The target is NADH dehydrogenase [ubiquinone] 1 alpha subcomplex assembly factor 3, from Hyphomicrobiales: MAERPSTPFLPRQVPVGGYSERFFHFAGMSHDGSLLALPSGMSAWPVESFSALTTSDLAPVIAEARAFDLLILGTGRDPAHLPERMKVALRNAGIRFELMPTPAAASTYNILLGEGRPVAAALIAF

The starting design is a 66-residue minibinder: GEYYFFQSRKELREWRREMAKKIGKKVFEEFKKIAKEEAKKKKGISESLAYMFVLQSLIDRYLEER

Here is the predicted structure of the unmutated complex.
Amino acid sequence: MAERPSTPFLPRQVPVGGYSERFFHFAGMSHDGSLLALPSGMSAWPVESFSALTTSDLAPVIAEARAFDLLILGTGRDPAHLPERMKVALRNAGIRFELMPTPAAASTYNILLGEGRPVAAALIAF
Amino acid sequence: GEYYFFQSRKELREWRREMAKKIGKKVFEEFKKIAKEEAKKKKGISESLAYMFVLQSLIDRYLEER
Repeated sequence: MAERPSTPFLPRQVPVGGYSERFFHFAGMSHDGSLLALPSGMSAWPVESFSALTTSDLAPVIAEARAFDLLILGTGRDPAHLPERMKVALRNAGIRFELMPTPAAASTYNILLGEGRPVAAALIAF
Repeated sequence: GEYYFFQSRKELREWRREMAKKIGKKVFEEFKKIAKEEAKKKKGISESLAYMFVLQSLIDRYLEER
């Protein structure tokens, strides 16, 4: 089984309501730091910033590749580019993905989730 | 800063209308042109949704930098 950063906060995906300072707010909870919203649930993503992202940090997402058809990757405050080796890792896993700043990424995830799209989100805190 | 994340296309459209008033027509029209071009490059979501989120990102950045 692919390694995940922690036990999920919730056993299912929920919309992310907002963000203040360093906290994502969802389902009456507040989470300090980056967030994974995977088909298996909502969990911590121990990635400090987009510039600190490594290919191994994508392992939890890749582990669930068969359960969603689009990854929304929130890059923090600013737009960012994904290094080629990470794009290759996602493509080799059959994962389609879109990058956008985290606020837009969270909104995109919420909307697609509410419309029944099998979606995953990986949101860098900023 | 504080962010509310939209949960429907209707909320996005309403927010866009408010932002057009707040940032002025010239700036808003320029951001629309950029968002239209960038939305064509997105592959996993509809072009109209991509347009709205690219436009949101441009406006959010503009307001934060001022």

The site includes a target strand around Gly17 to Tyr19, a helical stretch from Pro103 to Glu115, and the charged residues Arg77, Asp78 and Glu98. The binder meets it mainly with a strand, two loops and its third helix.

All structures and outcomes here come from computer prediction, not measurement. Each variant mutates the binder and is compared with the parent, the best design so far.

## Variant 1

Q: Binder Glu64, in the third helix, forms a salt bridge with target Arg77. Is p.Glu64Leu predicted to be favourable or unfavourable for binding?

A: Unfavourable. Leucine only grazes Arg77, and binder Lys42 loses its hydrogen bond to the backbone of target Leu99. The missing charge pair is the likely cost.

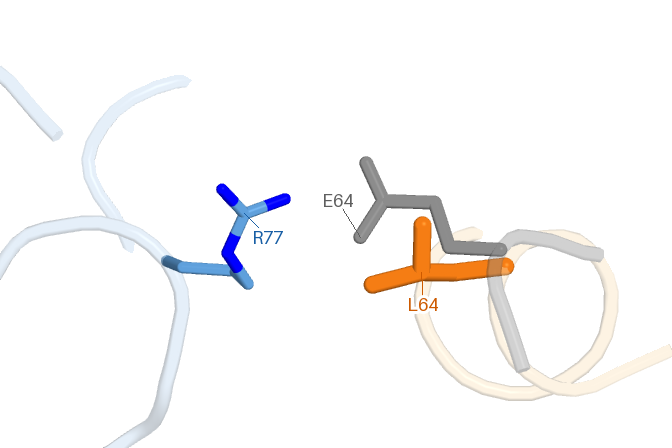
p.Glu64Leu beside target Arg77, with the old side chain gray, the new one orange and the target's residues blue. Here and below, any dashes link polar atoms that lie close in one sampled model; the discussion ignores those that don't recur across predictions.

## Variant 2

Q: Binder Phe5, on the strand, packs against target Val16, Gly17, Gly18, Tyr19, Phe24, Pro103 and Ala106, and makes a backbone hydrogen bond with Gly17. Could p.Phe5Asp cost the binder some grip?

A: Yes, the predicted grip loosens greatly, and no reliable binding pose emerges. A small, charged side chain probably cannot replace a ring in this largely nonpolar pocket.

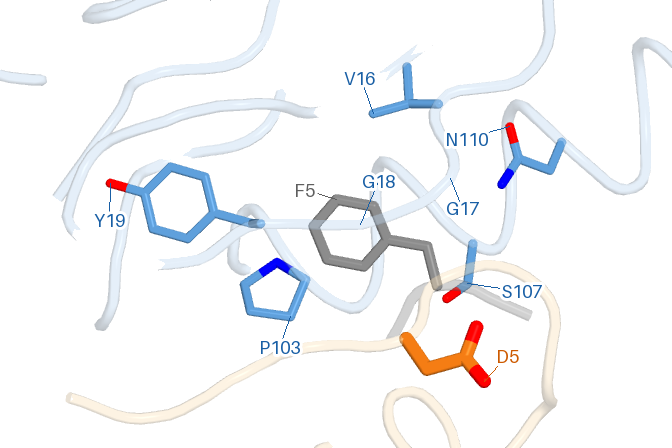
p.Phe5Asp among target Val16, Gly17, Tyr19 and Pro103.

## Variant 3

Q: Does p.Phe5Tyr, which adds a hydroxyl to the ring in that same pocket, compromise binding relative to the parent?

A: Yes, predicted binding suffers severely, again without a trustworthy pose. The pocket may have neither room nor a hydrogen-bonding partner for the hydroxyl.

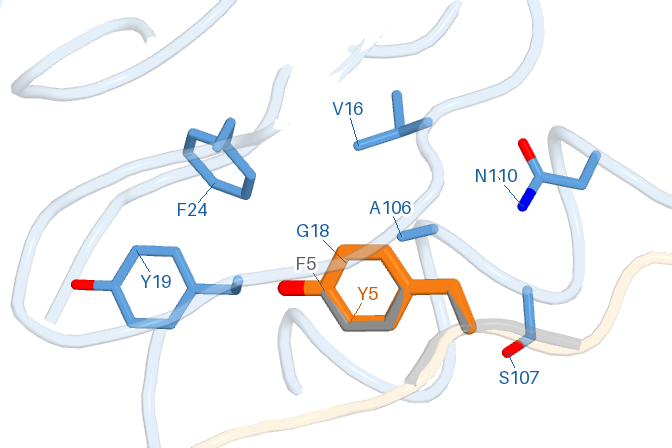
p.Phe5Tyr among target Val16, Tyr19, Phe24 and Ala106.

## Variant 4

Q: Binder Arg9, in the first helix, makes a salt bridge with target Glu115. Does p.Arg9Ile strengthen the binder's hold?

A: No, predicted binding gets weaker. Isoleucine packs against target Ile111 instead, which apparently does not repay the lost salt bridge.

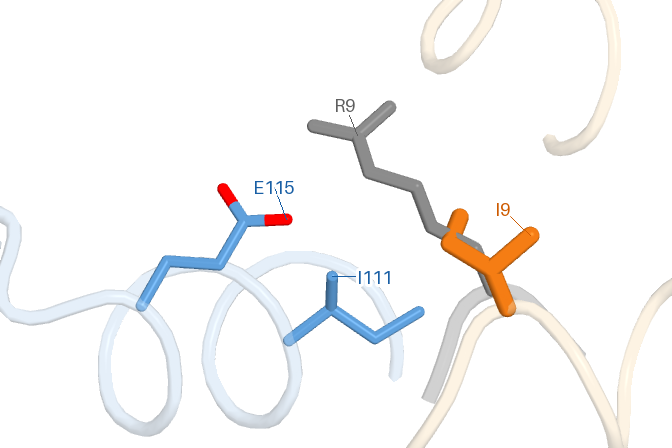
p.Arg9Ile near target Ile111 and Glu115.

## Variant 5

Q: Binder Arg61, in the third helix, pairs with target Asp78 but also lies near the like-charged target Arg77. Does p.Arg61Glu help or hurt binding?

A: It is predicted to hurt. Glu61 finds no lasting partner, not even Arg77. Binder Arg9 gains contact with target Ile111, while binder Lys42 loses its packing on target Glu98 and its bond to Leu99. Pairing with Asp78 seems to matter more than avoiding repulsion.

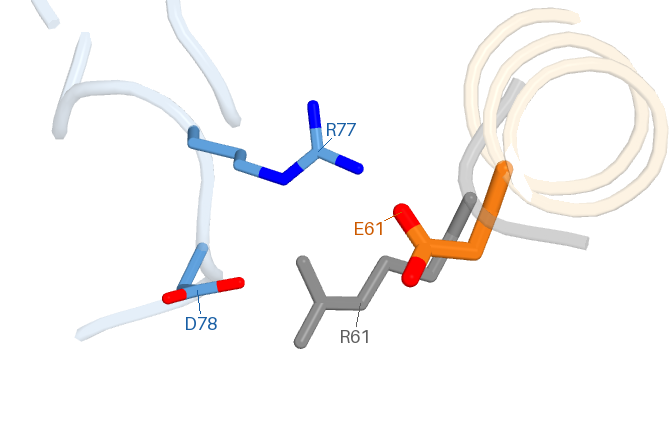
p.Arg61Glu near target Arg77 and Asp78.

## Variant 6

Q: Binder Phe6, in a loop, rests against target Ser107 and hydrogen-bonds through its backbone to Ser107 and Asn110. Could p.Phe6Leu loosen the grip?

A: Yes, the modelled grip loosens. The backbone bonds survive and binder Arg9 gains packing on target Glu115, but leucine no longer packs on Ser107. The broader ring probably covers that surface better.

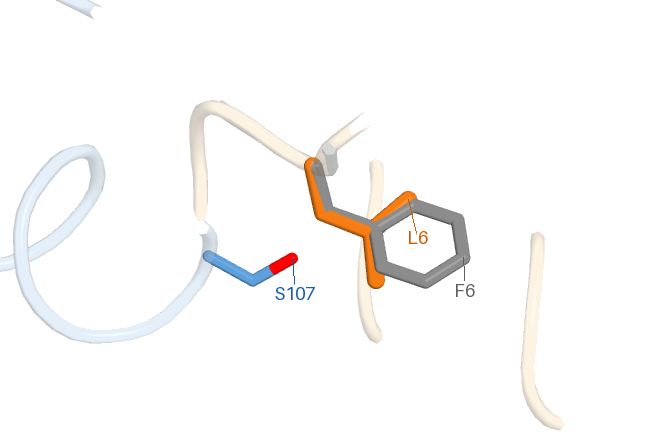
p.Phe6Leu beside target Ser107.

## Variant 7

Q: Does p.Arg9Tyr, replacing the binder's salt bridge partner for target Glu115, compromise binding?

A: Yes, it is predicted to. Like isoleucine, tyrosine settles against target Ile111 and leaves Glu115 unpaired, suggesting that charge matters more here than bulk.

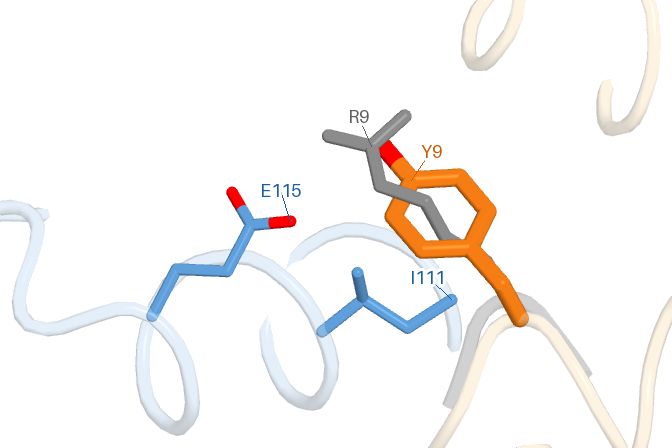
p.Arg9Tyr near target Ile111 and Glu115.

## Variant 8

Q: Binder Arg16, in the first helix, has no consistent contact with the target. Does p.Arg16Leu strengthen the hold?

A: Yes, predicted binding strengthens, and this variant becomes the parent. Leu16 makes no regular target contact either, so the interface does not explain the gain. Leucine might stabilize the binder's own fold.

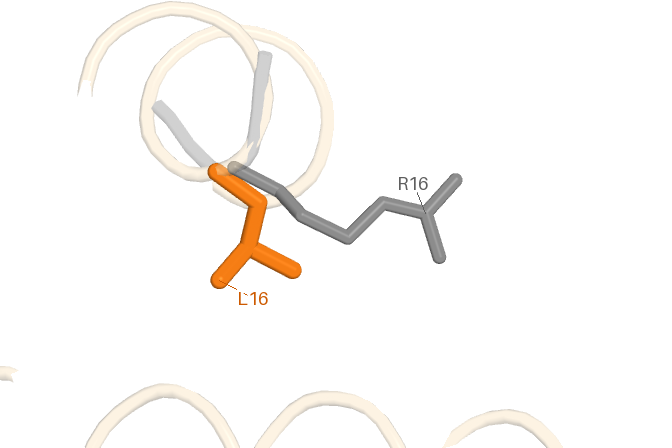
p.Arg16Leu, with no target residue close enough to draw.

## Variant 9

Q: Binder Phe28, in the second helix, also lacks a regular target contact. Is p.Phe28Tyr favourable or unfavourable?

A: Neither; it looks neutral in the prediction, and the parent stays. Tyr28 likewise stays off the target, where an extra hydroxyl seems to matter little.

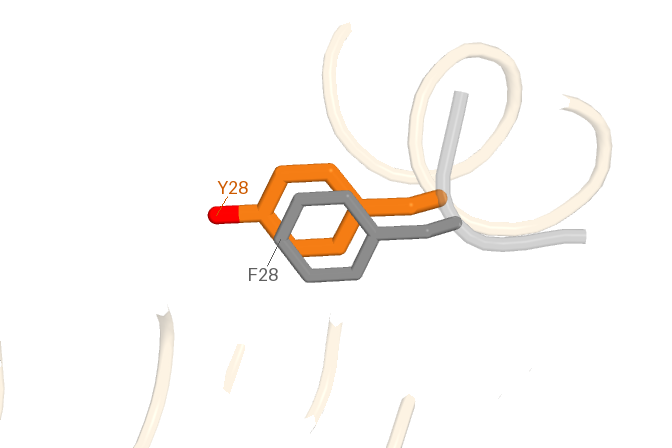
p.Phe28Tyr, with no target residue within drawing range.

## Variant 10

Q: Binder Val54, in the third helix, makes no lasting target contact. Could p.Val54Leu cost some grip?

A: Yes, the computed grip loosens. Leu54 finds no target partner, and binder Arg9 gains packing on target Glu115. These contacts leave the loss unexplained.

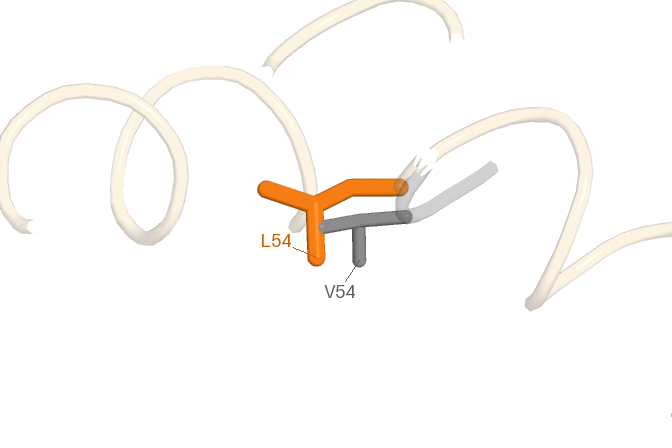
p.Val54Leu, with no target residue near enough to show.

## Variant 11

Q: The parent now carries Leu16, and its Phe6 still packs on target Ser107, with backbone bonds to Ser107 and Asn110. Does p.Phe6Leu compromise binding here?

A: Yes, predicted binding falls again. The backbone bonds remain and the packing goes, as before. Binder Leu12 gains contact with target Ile111, while binder Ile45 and Leu49 lose theirs with target Thr108 and Ile111, respectively. The ring may also help seat the wider interface.

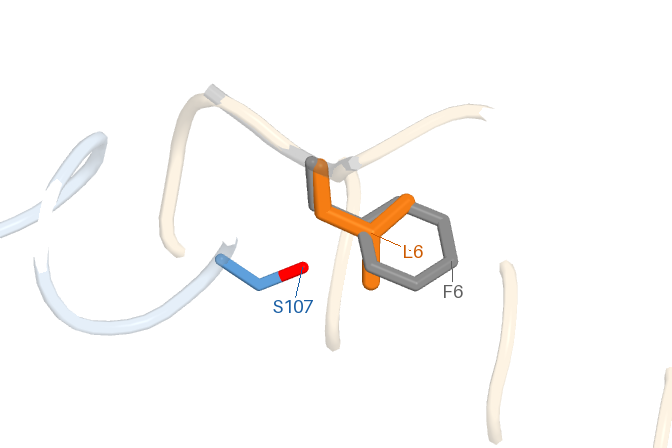
p.Phe6Leu next to target Ser107.

## Variant 12

Q: Binder Phe53, in the third helix, packs against target Ala104, Ser107, Thr108 and Ile111. Does p.Phe53Thr strengthen the hold?

A: Yes, predicted binding strengthens greatly, and this becomes the parent, with Leu16 retained. Thr53 only brushes target Met100, Ala104 and Thr108, but binder Gln56 gains a hydrogen bond to the backbone of target Pro103. The bulky ring may have kept the helix from settling into place, despite its many contacts.

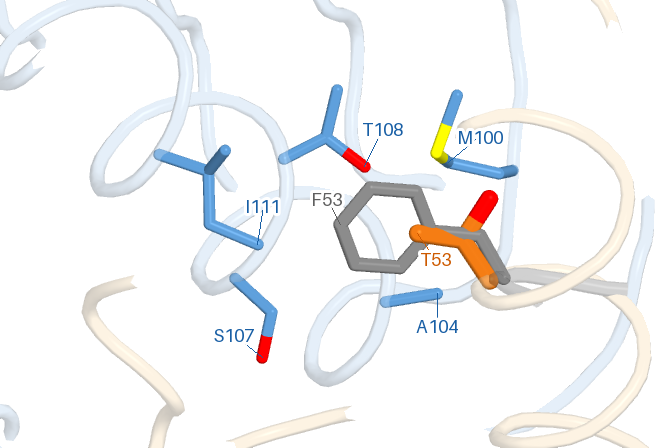
p.Phe53Thr facing target Met100, Ala104, Ser107, Thr108 and Ile111.

## Variant 13

Q: Binder Ile45, in a loop, packs on target Thr108. Is p.Ile45Gln good or bad for binding?

A: Bad, according to the prediction. Glutamine gives up Thr108 to pack against and hydrogen-bond with target Glu98. That polar contact, which must compete with water, is probably worth less than the nonpolar packing it replaces.

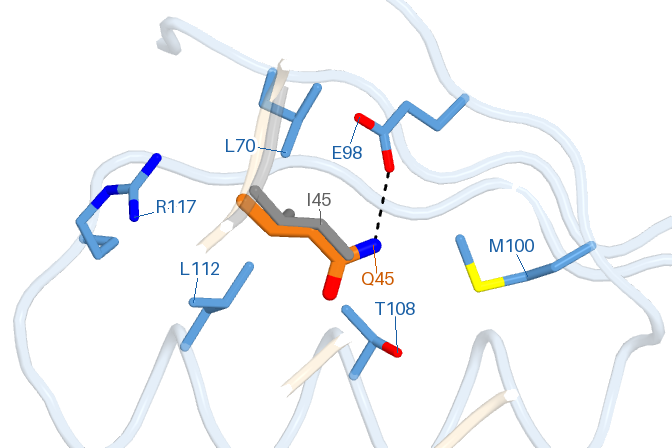
p.Ile45Gln near target Glu98, Met100, Thr108 and Leu112.

## Variant 14

Q: Binder Phe5 still fills the pocket bounded by target Val16 to Tyr19, Phe24, Pro103 and Ala106. Could p.Phe5Lys weaken the grip?

A: Yes, the predicted grip loosens sharply. Lysine touches only target Gly17, Gly18 and Tyr19, and the backbone bond to Gly17 disappears, though binder Arg61 gains packing on target Arg77. Together with aspartate and tyrosine, this suggests the pocket wants a fully nonpolar side chain.

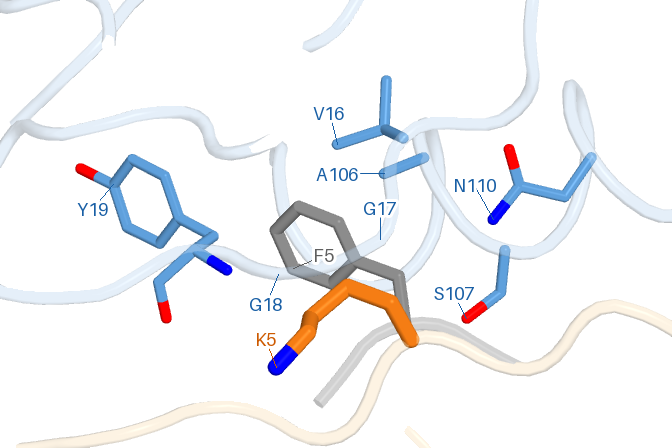
p.Phe5Lys among target Val16, Gly17, Gly18, Tyr19 and Ala106.

## Variant 15

Q: Binder Gln7, in the loop after the strand, packs against target Pro15 and Asn110. Does p.Gln7Met compromise binding?

A: Yes, the predicted loss is large, and no dependable pose remains. Methionine is similar in size, so glutamine's polar amide may matter, although the packing contacts alone do not show why.

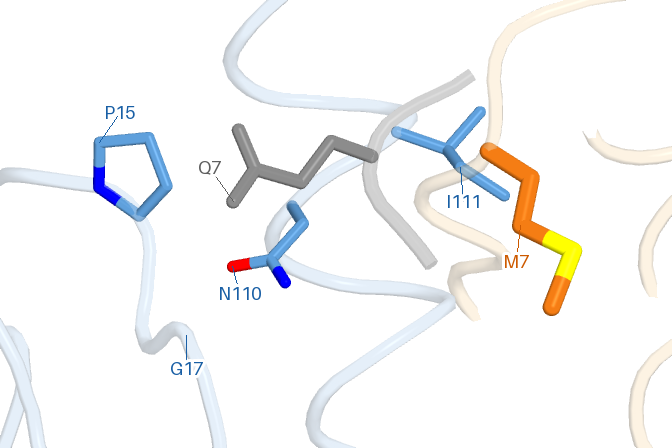
p.Gln7Met laid onto the earlier design's pose, near target Pro15, Gly17, Asn110 and Ile111.

## Variant 16

Q: Binder Val54, still without a regular target contact, now sits beside Thr53. Does p.Val54Leu strengthen this parent's hold?

A: No, predicted binding stays roughly where it was, and the parent is kept. Leu54 now reaches target Met100, while binder Thr53 packs on target Ala104 and Ser107 and hydrogen-bonds to Thr108. However, binder Phe6 loses its packing on Ser107, and binder Gln56 its bond to target Pro103. Gains and losses appear to cancel. The smaller neighbour may make room for a leucine that was costly beside Phe53.

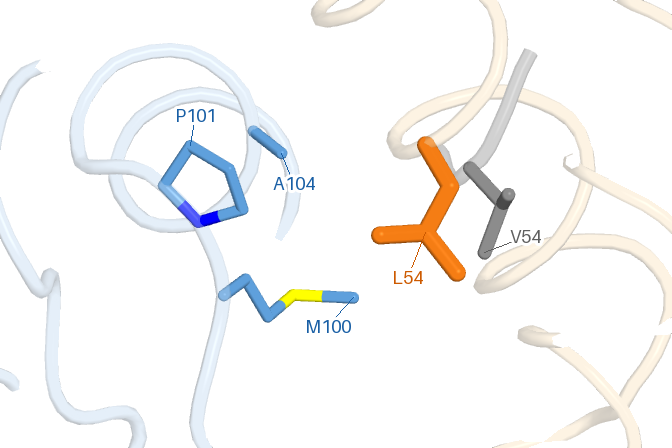
p.Val54Leu near target Met100, Pro101 and Ala104.

## What the target wants

The best design carries p.Arg16Leu + p.Phe53Thr and has a confidently modelled interface, with predicted binding far better than the start: GEYYFFQSRKELREWLREMAKKIGKKVFEEFKKIAKEEAKKKKGISESLAYMTVLQSLIDRYLEER

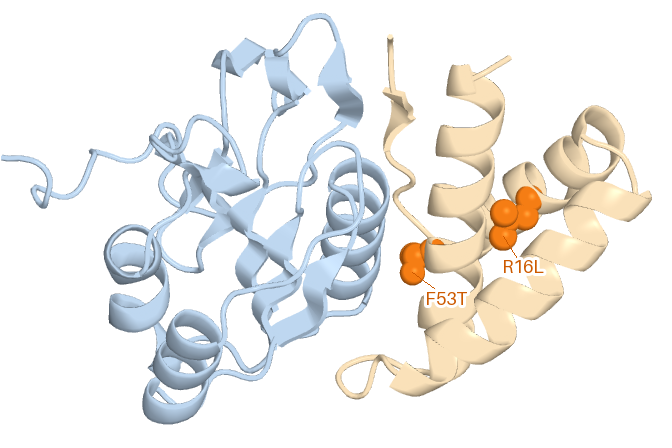
The final complex, with the target pale blue, the binder pale orange and the side chains that differ from the start as orange spheres.

The predictions favor a binder strand that pairs with target Gly17 and Tyr19 through Phe5 and Tyr3, with phenylalanine filling the adjoining pocket. Charge or even a hydroxyl at binder position 5 is very costly. Next to it, they favor an aromatic ring at 6 against target Ser107, and glutamine over methionine at 7.

They also favor keeping the salt bridges from binder Arg9, Arg61 and Glu64 to target Glu115, Asp78 and Arg77, respectively, and nonpolar packing from binder Ile45 onto target Thr108. Trading these for hydrophobic contacts at 9, or for a hydrogen bond at 45, does not pay.

Facing the target's helix, they favor small threonine over bulky phenylalanine at binder position 53, with binder Gln56 bonding to target Pro103 and Ser107. Enlarging binder position 54 brings no benefit, while away from the interface, leucine is preferred to arginine at binder position 16.